# Side-chain swaps in a nanobody against dihydroneopterin aldolase

The surface this nanobody covers is a largely helical patch on 7,8-dihydroneopterin aldolase from Lactobacillales, where exposed nonpolar side chains lie among charged and polar ones. All structures here are models, and every statement about binding is a prediction drawn from them rather than a measurement.

Target sequence: MYTIRVQNMQFHGHIGVLPEEKKVGQTLQVDLEVVINAVPVADQLASTVSYGDFYPIVEKIIDENHVNLVETLAQKILTAIKQLDSRIQTVTVRIRKLNLPVDGVFNNVEIEMKQS

Starting nanobody: QVQLVESGGGLVQAGGSLRLSCAASGSIADSIVMGWYRQAPGKQRELVAAISRSGIINYGDFVKGRFTISRGNAKNTVYLQMNSLSVEDTAVYYCAALALDSDYNVKRYWGQGTQVTVSS

In silico complex, binder last:
Amino acid sequence: MYTIRVQNMQFHGHIGVLPEEKKVGQTLQVDLEVVINAVPVADQLASTVSYGDFYPIVEKIIDENHVNLVETLAQKILTAIKQLDSRIQTVTVRIRKLNLPVDGVFNNVEIEMKQS
Amino acid sequence: QVQLVESGGGLVQAGGSLRLSCAASGSIADSIVMGWYRQAPGKQRELVAAISRSGIINYGDFVKGRFTISRGNAKNTVYLQMNSLSVEDTAVYYCAALALDSDYNVKRYWGQGTQVTVSS
């Protein structure tokens, strides 16, 4: 059993409740953590999960979904990534919004969701 | 009906080049990733190259700059230019496509394969 992490993928997303958020969009940072229920064959990695597909799937979901909640986006990502390979046991997604419409002293807000 | 049709395989001498083509038809024309996998006798199928609709490219580690993938989106065709071929590149090369349906269910499609044989 092993974990693949794709850290800090960056996208331009149109999410949020404000009209400006939906129309103009903002930078989103996305992490994926995918737990694989498999043991690599010694020196033979050809049968491993194809993680090269993770970024394009996340990109398509973000580009096509102009939703109110980051959680809605995260759930769609979880569902799609979980289906890529039957050996995937657990998917964790983290989405960070960098431009917040609220006051605060912090770098961002991050939403984390997990599906097993 | 969805089909991936490969062409361009054949016999080539070591150090030579080949160009593979794959044409997608039907609903697969809107695939998010197209690419090439290969399988030699007694070996597992392995990624050669993949390209997304937005142009993001991933190569298998063994490629080492010898192969180039490109995509002609207007014709839903993917190409693999293979240079500096060696005997270890002998395999059946499969075109592959990945798509999401309207419910974001993953659909994975394979071509019938084209043989590439590299002679010493």

Numbering runs sequentially along each chain, without an antibody scheme. All three binding loops of the nanobody meet the target. In CDR1, Ile32 and Val33 cover target Pro56, Ile57 and Lys60, while CDR2 lies against target Tyr55, Pro56 and Glu59. CDR3 stretches from target Asp53, which forms a salt bridge with binder Arg108, across to target Ala80, Gln83 and Leu84.

Each step makes one or two swaps in the binder and is compared with the baseline, the best design so far.

## Step 1: Ile56→Tyr

Ile56 in CDR2 rests against target Tyr55. With tyrosine there, predicted binding is about the same, and the baseline stands. The ring also reaches target Pro56, but binder Leu98 loses target Leu84, so the gain and loss may cancel.

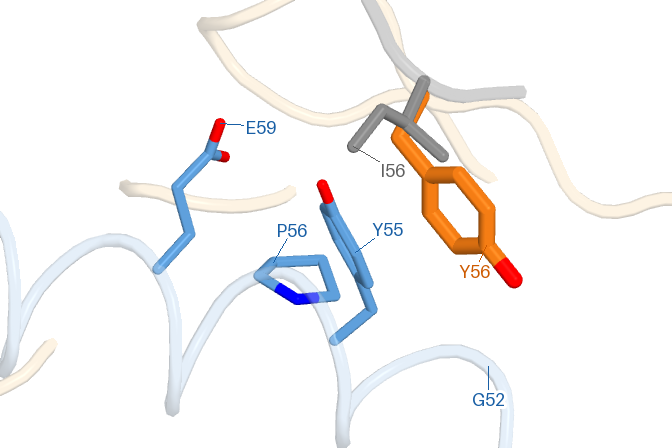
Ile56→Tyr, with the old side chain gray, the new one orange, and target Gly52, Tyr55, Pro56 and Glu59 blue. Each close-up shows one of several predicted models, with close polar atoms joined by dashes; a bond that most other predictions lack is treated as absent in the text.

## Step 2: Ile56→Leu and Val106→Tyr

Ile56 touches target Tyr55, while Val106 in CDR3 sits against target Ala80, Gln83 and Leu84, with a backbone hydrogen bond to Gln83. Swapping in leucine and tyrosine leaves predicted binding essentially unchanged, and neither is kept.

Leu56 holds the same contact. Tyr106 meets target Ile57, Ala80 and Leu84, but the binder shifts and its Tyr104 leaves target Ile61 and Asn65, apparently trading one foothold for another.

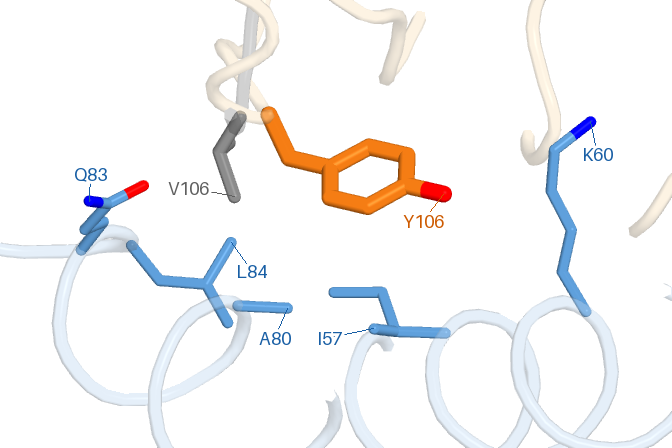
Val106→Tyr among target Ile57, Lys60, Ala80, Gln83 and Leu84.

## Step 3: Ser52→Met and Ile56→Lys

These CDR2 swaps lengthen Ser52, which touches target Pro56, and put a charge on position 56, beside target Tyr55. The variant is predicted to bind far more weakly and is dropped. It has no reliable modeled placement, so crowding or an awkwardly placed charge are only possibilities.

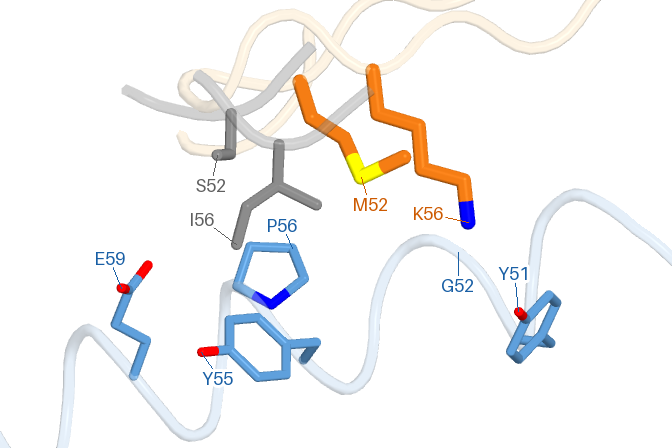
Ser52→Met and Ile56→Lys near target Tyr55, Pro56 and Glu59.

## Step 4: Asn58→Val

Asn58 in CDR2 only grazes target Gly52. Valine is predicted to improve binding, and it enters the baseline.

Val58 nestles against target Tyr51 and Gly52, where a compact nonpolar group probably fits better than an amide. Framework residues Lys43 and Gln44 also engage the target loop around Gln44 and Ala46, although binder Asn105 loses its hydrogen bond to target Gln83 and binder Val106 leaves target Leu84.

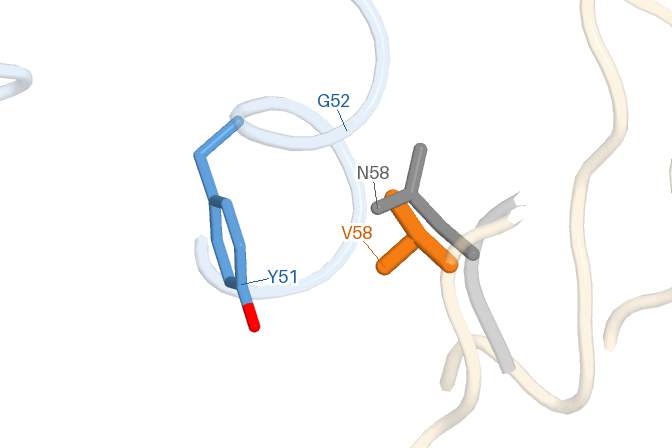
Asn58→Val beside target Tyr51 and Gly52.

## Step 5: Ser52→Phe

Ser52, against target Pro56, now changes alone. Phenylalanine is predicted to impair binding severely, so serine stays. No dependable bound arrangement emerges. Aromatic rings often stack well on proline, but this site may simply lack the room.

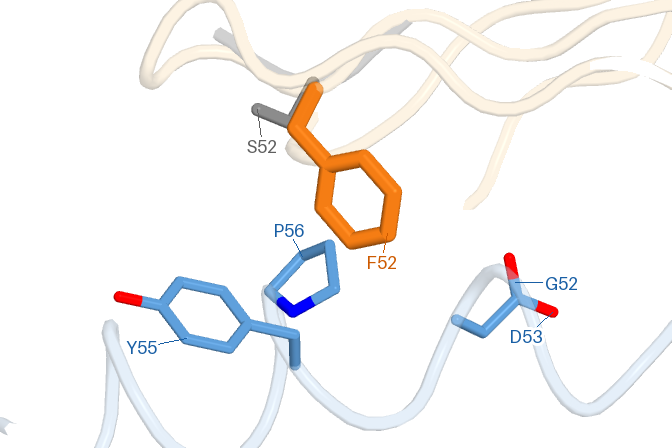
Ser52→Phe laid onto the baseline pose, with target Gly52, Asp53, Tyr55 and Pro56.

## Step 6: Leu100→Val

Leu100 in CDR3 lies against target Ile57 and Lys60. The shorter valine is predicted to bind more tightly and is carried forward.

Val100 touches only target Lys60. Binder Ile32 lets go of that lysine, framework Tyr37 gains target Thr48, and binder Val106 regains target Leu84. Trimming one side chain may let the wider interface settle.

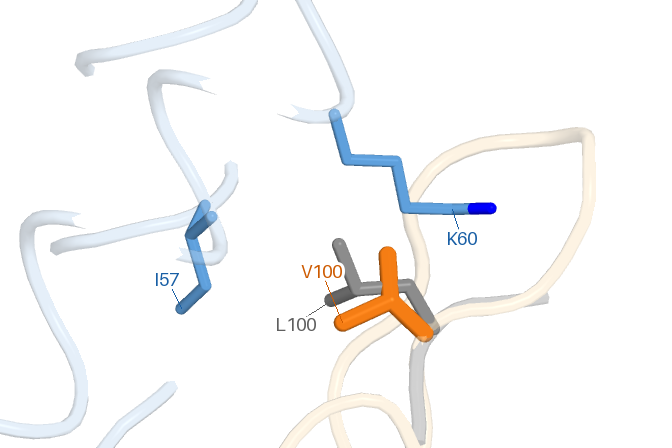
Leu100→Val next to target Ile57 and Lys60.

## Step 7: Val58→Arg

Arginine replaces the valine that covers target Tyr51 and Gly52. This design is predicted to bind more weakly and is set aside.

Arg58 forms a hydrogen bond to target Ser50 and a salt bridge with target Asp53, but gives up the tyrosine. Framework contacts with target Gln44 and Thr48 also go, and the new polar bonds seem too little compensation.

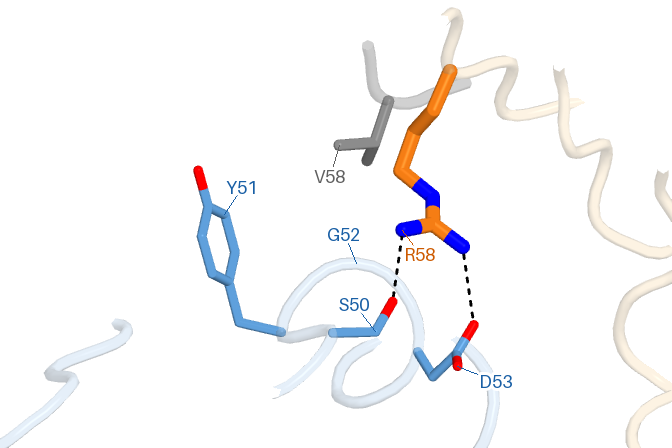
Val58→Arg with target Ser50, Tyr51, Gly52 and Asp53.

## Step 8: Asp101→Tyr

Asp101 in CDR3 makes only glancing contact with target Lys60. Tyrosine is predicted to impair binding, so aspartate remains.

The ring finds no lasting partner, and hydrogen bonds disappear elsewhere, including that from binder Ser54 to target Glu59. Aspartate may help by attracting the lysine at a distance or by shaping its own loop.

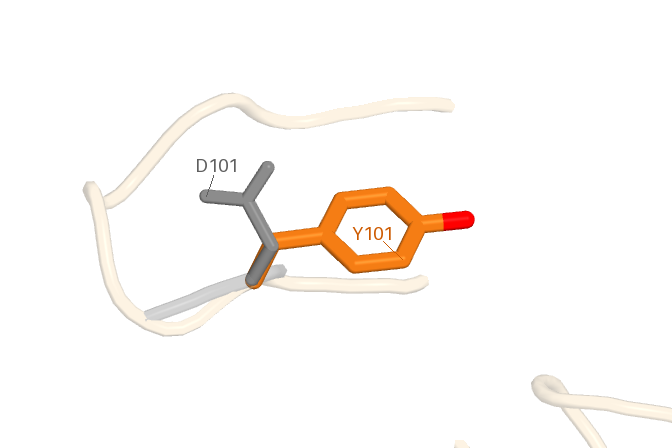
Asp101→Tyr, with no target residue close enough to draw.

## Step 9: Val33→Thr and Ser52→Ile

Val33 in CDR1 and Ser52 in CDR2 both touch target Pro56. With threonine and isoleucine in their places, the binder is predicted to bind much more weakly, and both are discarded.

Ile52 still meets the proline, but Thr33 only brushes it, and binder Ser54 loses target Glu59. Crowding at 52 would agree with step 5, though the more polar threonine may contribute.

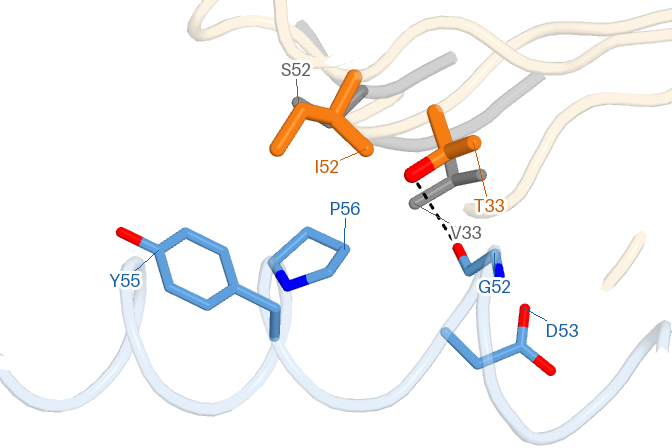
Val33→Thr and Ser52→Ile around target Gly52, Asp53, Tyr55 and Pro56.

## Step 10: Val58→Lys

Val58, on target Tyr51 and Gly52, becomes lysine. The swap is predicted to impair binding greatly, and valine is retained.

Lys58 touches and hydrogen-bonds to target Tyr51, yet framework contacts with target Gln44 and Thr48 vanish, as with arginine. A long, charged side chain here seems to unseat the framework.

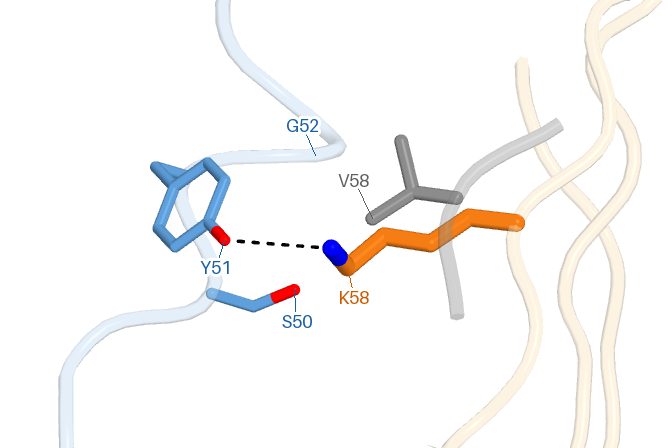
Val58→Lys beside target Ser50, Tyr51 and Gly52.

## Step 11: Ile32→Asp and Ile56→Leu

Ile32 in CDR1 covers target Pro56 and Ile57, and binder Ile56 leans on target Tyr55. The aspartate and leucine variant is predicted to bind more weakly, leaving the baseline in place.

Leu56 keeps its neighbor, while Asp32 exchanges the nonpolar patch for a salt bridge with target Lys60. That exchange is the likelier cost, since exposed salt bridges compete with water, but the swaps are not separated.

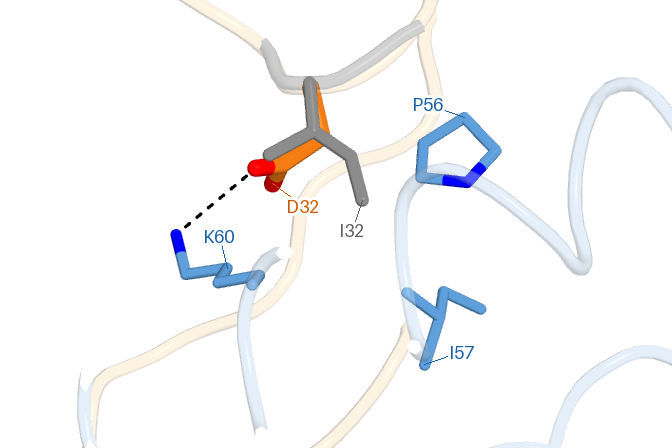
Ile32→Asp near target Pro56, Ile57 and Lys60.

## Step 12: Ser31→Ile and Ile56→Phe

Ser31 in CDR1 has no stable target contact, and Ile56 touches only target Tyr55. Together, isoleucine and phenylalanine are predicted to improve binding, and both join the baseline.

Phe56 spreads across target Tyr51, Tyr55 and Pro56, while Ile31 stays unengaged. Broader packing plausibly outweighs a lost framework hydrogen bond to target Ala46, although neither swap can be credited alone.

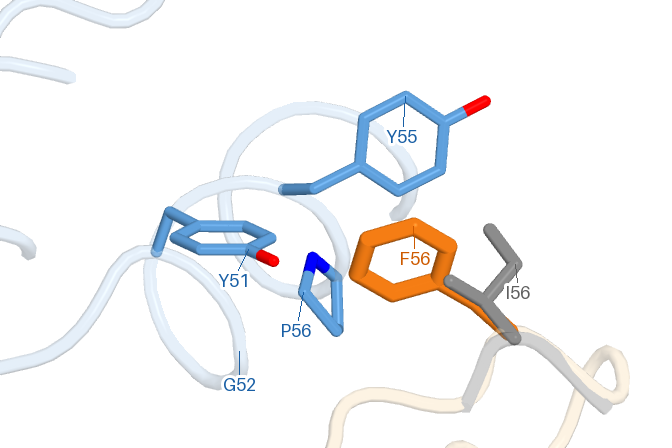
Ile56→Phe among target Tyr51, Gly52, Tyr55 and Pro56.

## Step 13: Ile28→Thr

Ile28 in CDR1 has no regular partner on the target. Threonine makes little difference to predicted binding and is not adopted. It also stays clear of the target, while the framework trades a contact with target Ala46 for a hydrogen bond to target Ser47.

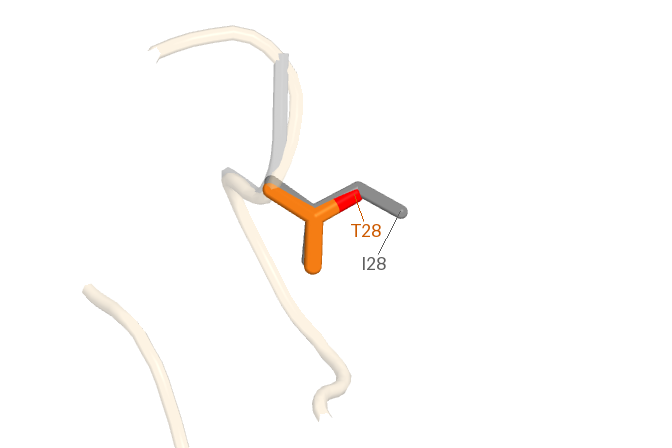
Ile28→Thr, with no target residue within drawing range.

## Step 14: Ala99→Asn

Ala99 lies between two interface residues in CDR3 but makes no persistent contact itself. The asparagine variant is predicted to bind about as tightly, and alanine stays. No contacts change, suggesting that this side chain faces away from the target.

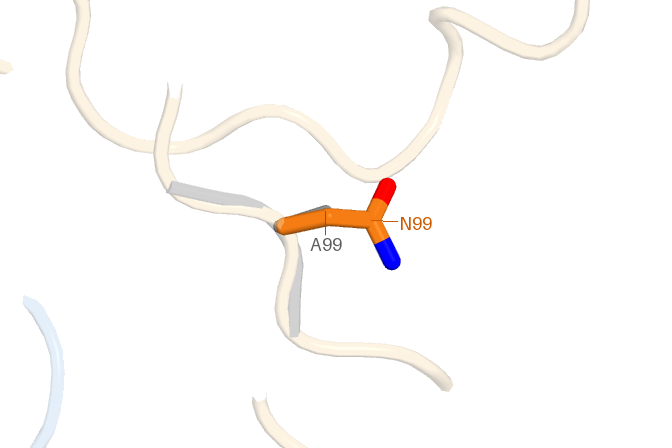
Ala99→Asn, with no target residue near enough to appear.

## Step 15: Val33→Ile and Val100→Leu

Both valines grow: Val33 on target Pro56, and Val100 on target Lys60. The pair is predicted to impair binding and is not kept.

Ile33 adds target Asp53 and Leu100 adds target Ile57, but binder Phe56 loses target Tyr51 and binder Tyr104 loses target Lys60. Reversing step 6 probably explains some of the cost, and the share of Ile33 is unknown.

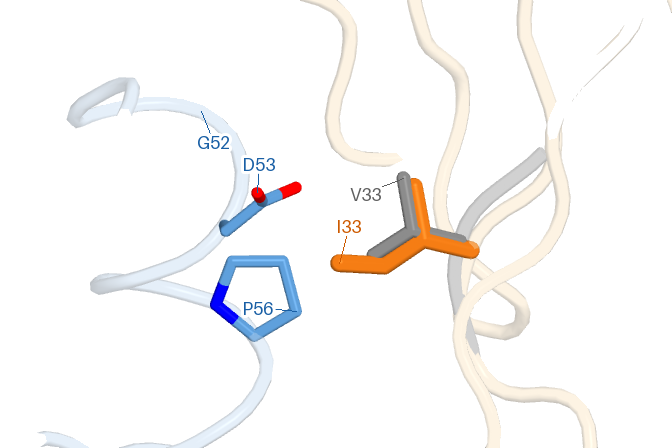
Val33→Ile with target Gly52, Asp53 and Pro56.

## Step 16: Ser52→Lys

Lysine takes the place of Ser52 against target Pro56. The result is predicted to bind far more weakly, so serine remains. The binder cannot be placed with confidence. Since aromatic, aliphatic and charged replacements all accompany large losses, size is the likely common cause.

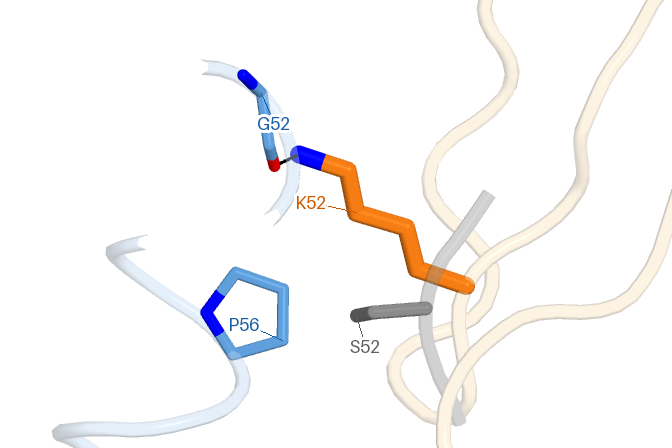
Ser52→Lys near target Gly52 and Pro56.

## Step 17: Phe56→Ala and Leu98→Ile

Phe56 covers target Tyr51, Tyr55 and Pro56, and Leu98 in CDR3 meets target Asp53, Ile57 and Leu84. Changing them to alanine and isoleucine is predicted to impair binding, and the baseline holds.

Ala56 makes no lasting contact, Ile98 loses target Ile57, and binder Ser54 loses target Glu59. Reduced packing at either site could be responsible, despite a new salt bridge from binder Asp30 to target Lys60.

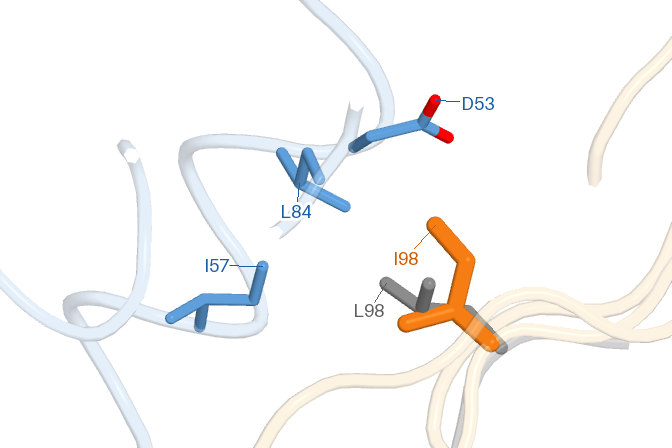
Leu98→Ile among target Asp53, Ile57 and Leu84.

## Step 18: Val58→Leu and Tyr104→Arg

Val58 sits on target Tyr51 and Gly52. Tyr104 in CDR3 contacts target Lys60, Ile61, Asn65 and Lys76, with hydrogen bonds to target Glu64, Asn65 and, through the backbone, Gln83. With leucine and arginine, the design is predicted to bind much more weakly and is dropped.

The binder moves, carrying Leu58 over to target Pro56, Ile57 and Lys60 and leaving Arg104 without a partner. Replacing a well-connected ring with a positive charge near two lysines is a plausible cause, though leucine may share the blame.

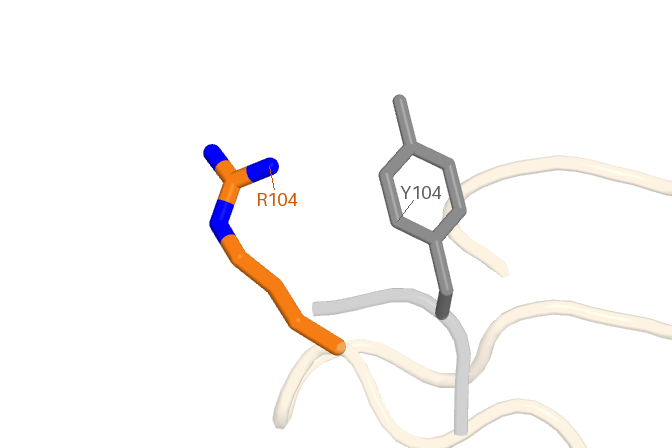
Tyr104→Arg, with the old binder laid onto the new pose and no target residue close enough to draw.

## Step 19: Phe56→Met

Methionine replaces the ring lying across target Tyr51, Tyr55 and Pro56. Predicted binding is about level, and phenylalanine stays. Met56 reaches target Gly52, Tyr55 and Pro56, which suggests that a flexible nonpolar chain can stand in for the ring.

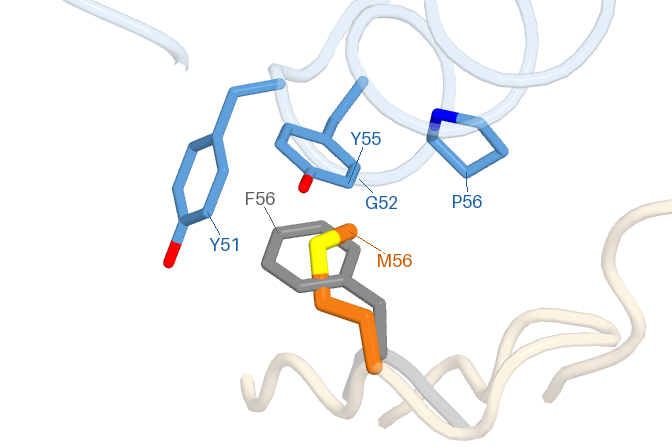
Phe56→Met beside target Tyr51, Gly52, Tyr55 and Pro56.

## The resulting design

The best design is that of step 12, carrying Ser31→Ile, Ile56→Phe, Asn58→Val and Leu100→Val. It is predicted to bind far more tightly than the start, and its interface is modeled with confidence.

Final nanobody: QVQLVESGGGLVQAGGSLRLSCAASGSIADIIVMGWYRQAPGKQRELVAAISRSGFIVYGDFVKGRFTISRGNAKNTVYLQMNSLSVEDTAVYYCAALAVDSDYNVKRYWGQGTQVTVSS

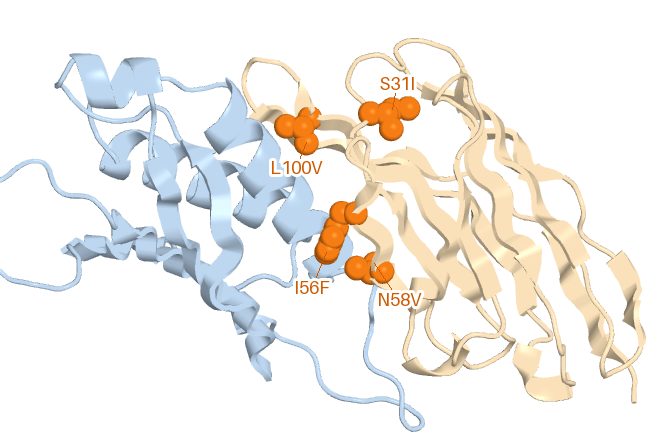
The final complex, with the target pale blue, the binder pale orange, and side chains that differ from the start as orange spheres.

## What this target wants from a binder

The predictions favor nonpolar cover over target Tyr51, Tyr55, Pro56 and Ile57, supplied by binder positions 32, 33, 56, 58 and 98. Phenylalanine or methionine suits 56, although tyrosine brings no gain over isoleucine. Compact valine is favored at 58 and 100, and small serine at 52.

Around this center, the favored models keep binder Tyr104 near target Ile61 and Asn65, Val106 on target Ala80 and Leu84, Ser54 bonded to target Glu59, and Arg108 paired with target Asp53. The framework rests on the target loop from Val41 to Thr48. Binder positions 28 and 99 tolerate the polar swaps tried, whereas aspartate is preferred to tyrosine at 101 despite scant contact.

The predictions argue against bulk at binder position 52 and long positive side chains at 58, and, less certainly, against charge at 32 or 104. On this surface, a new salt bridge is not expected to repay lost nonpolar packing.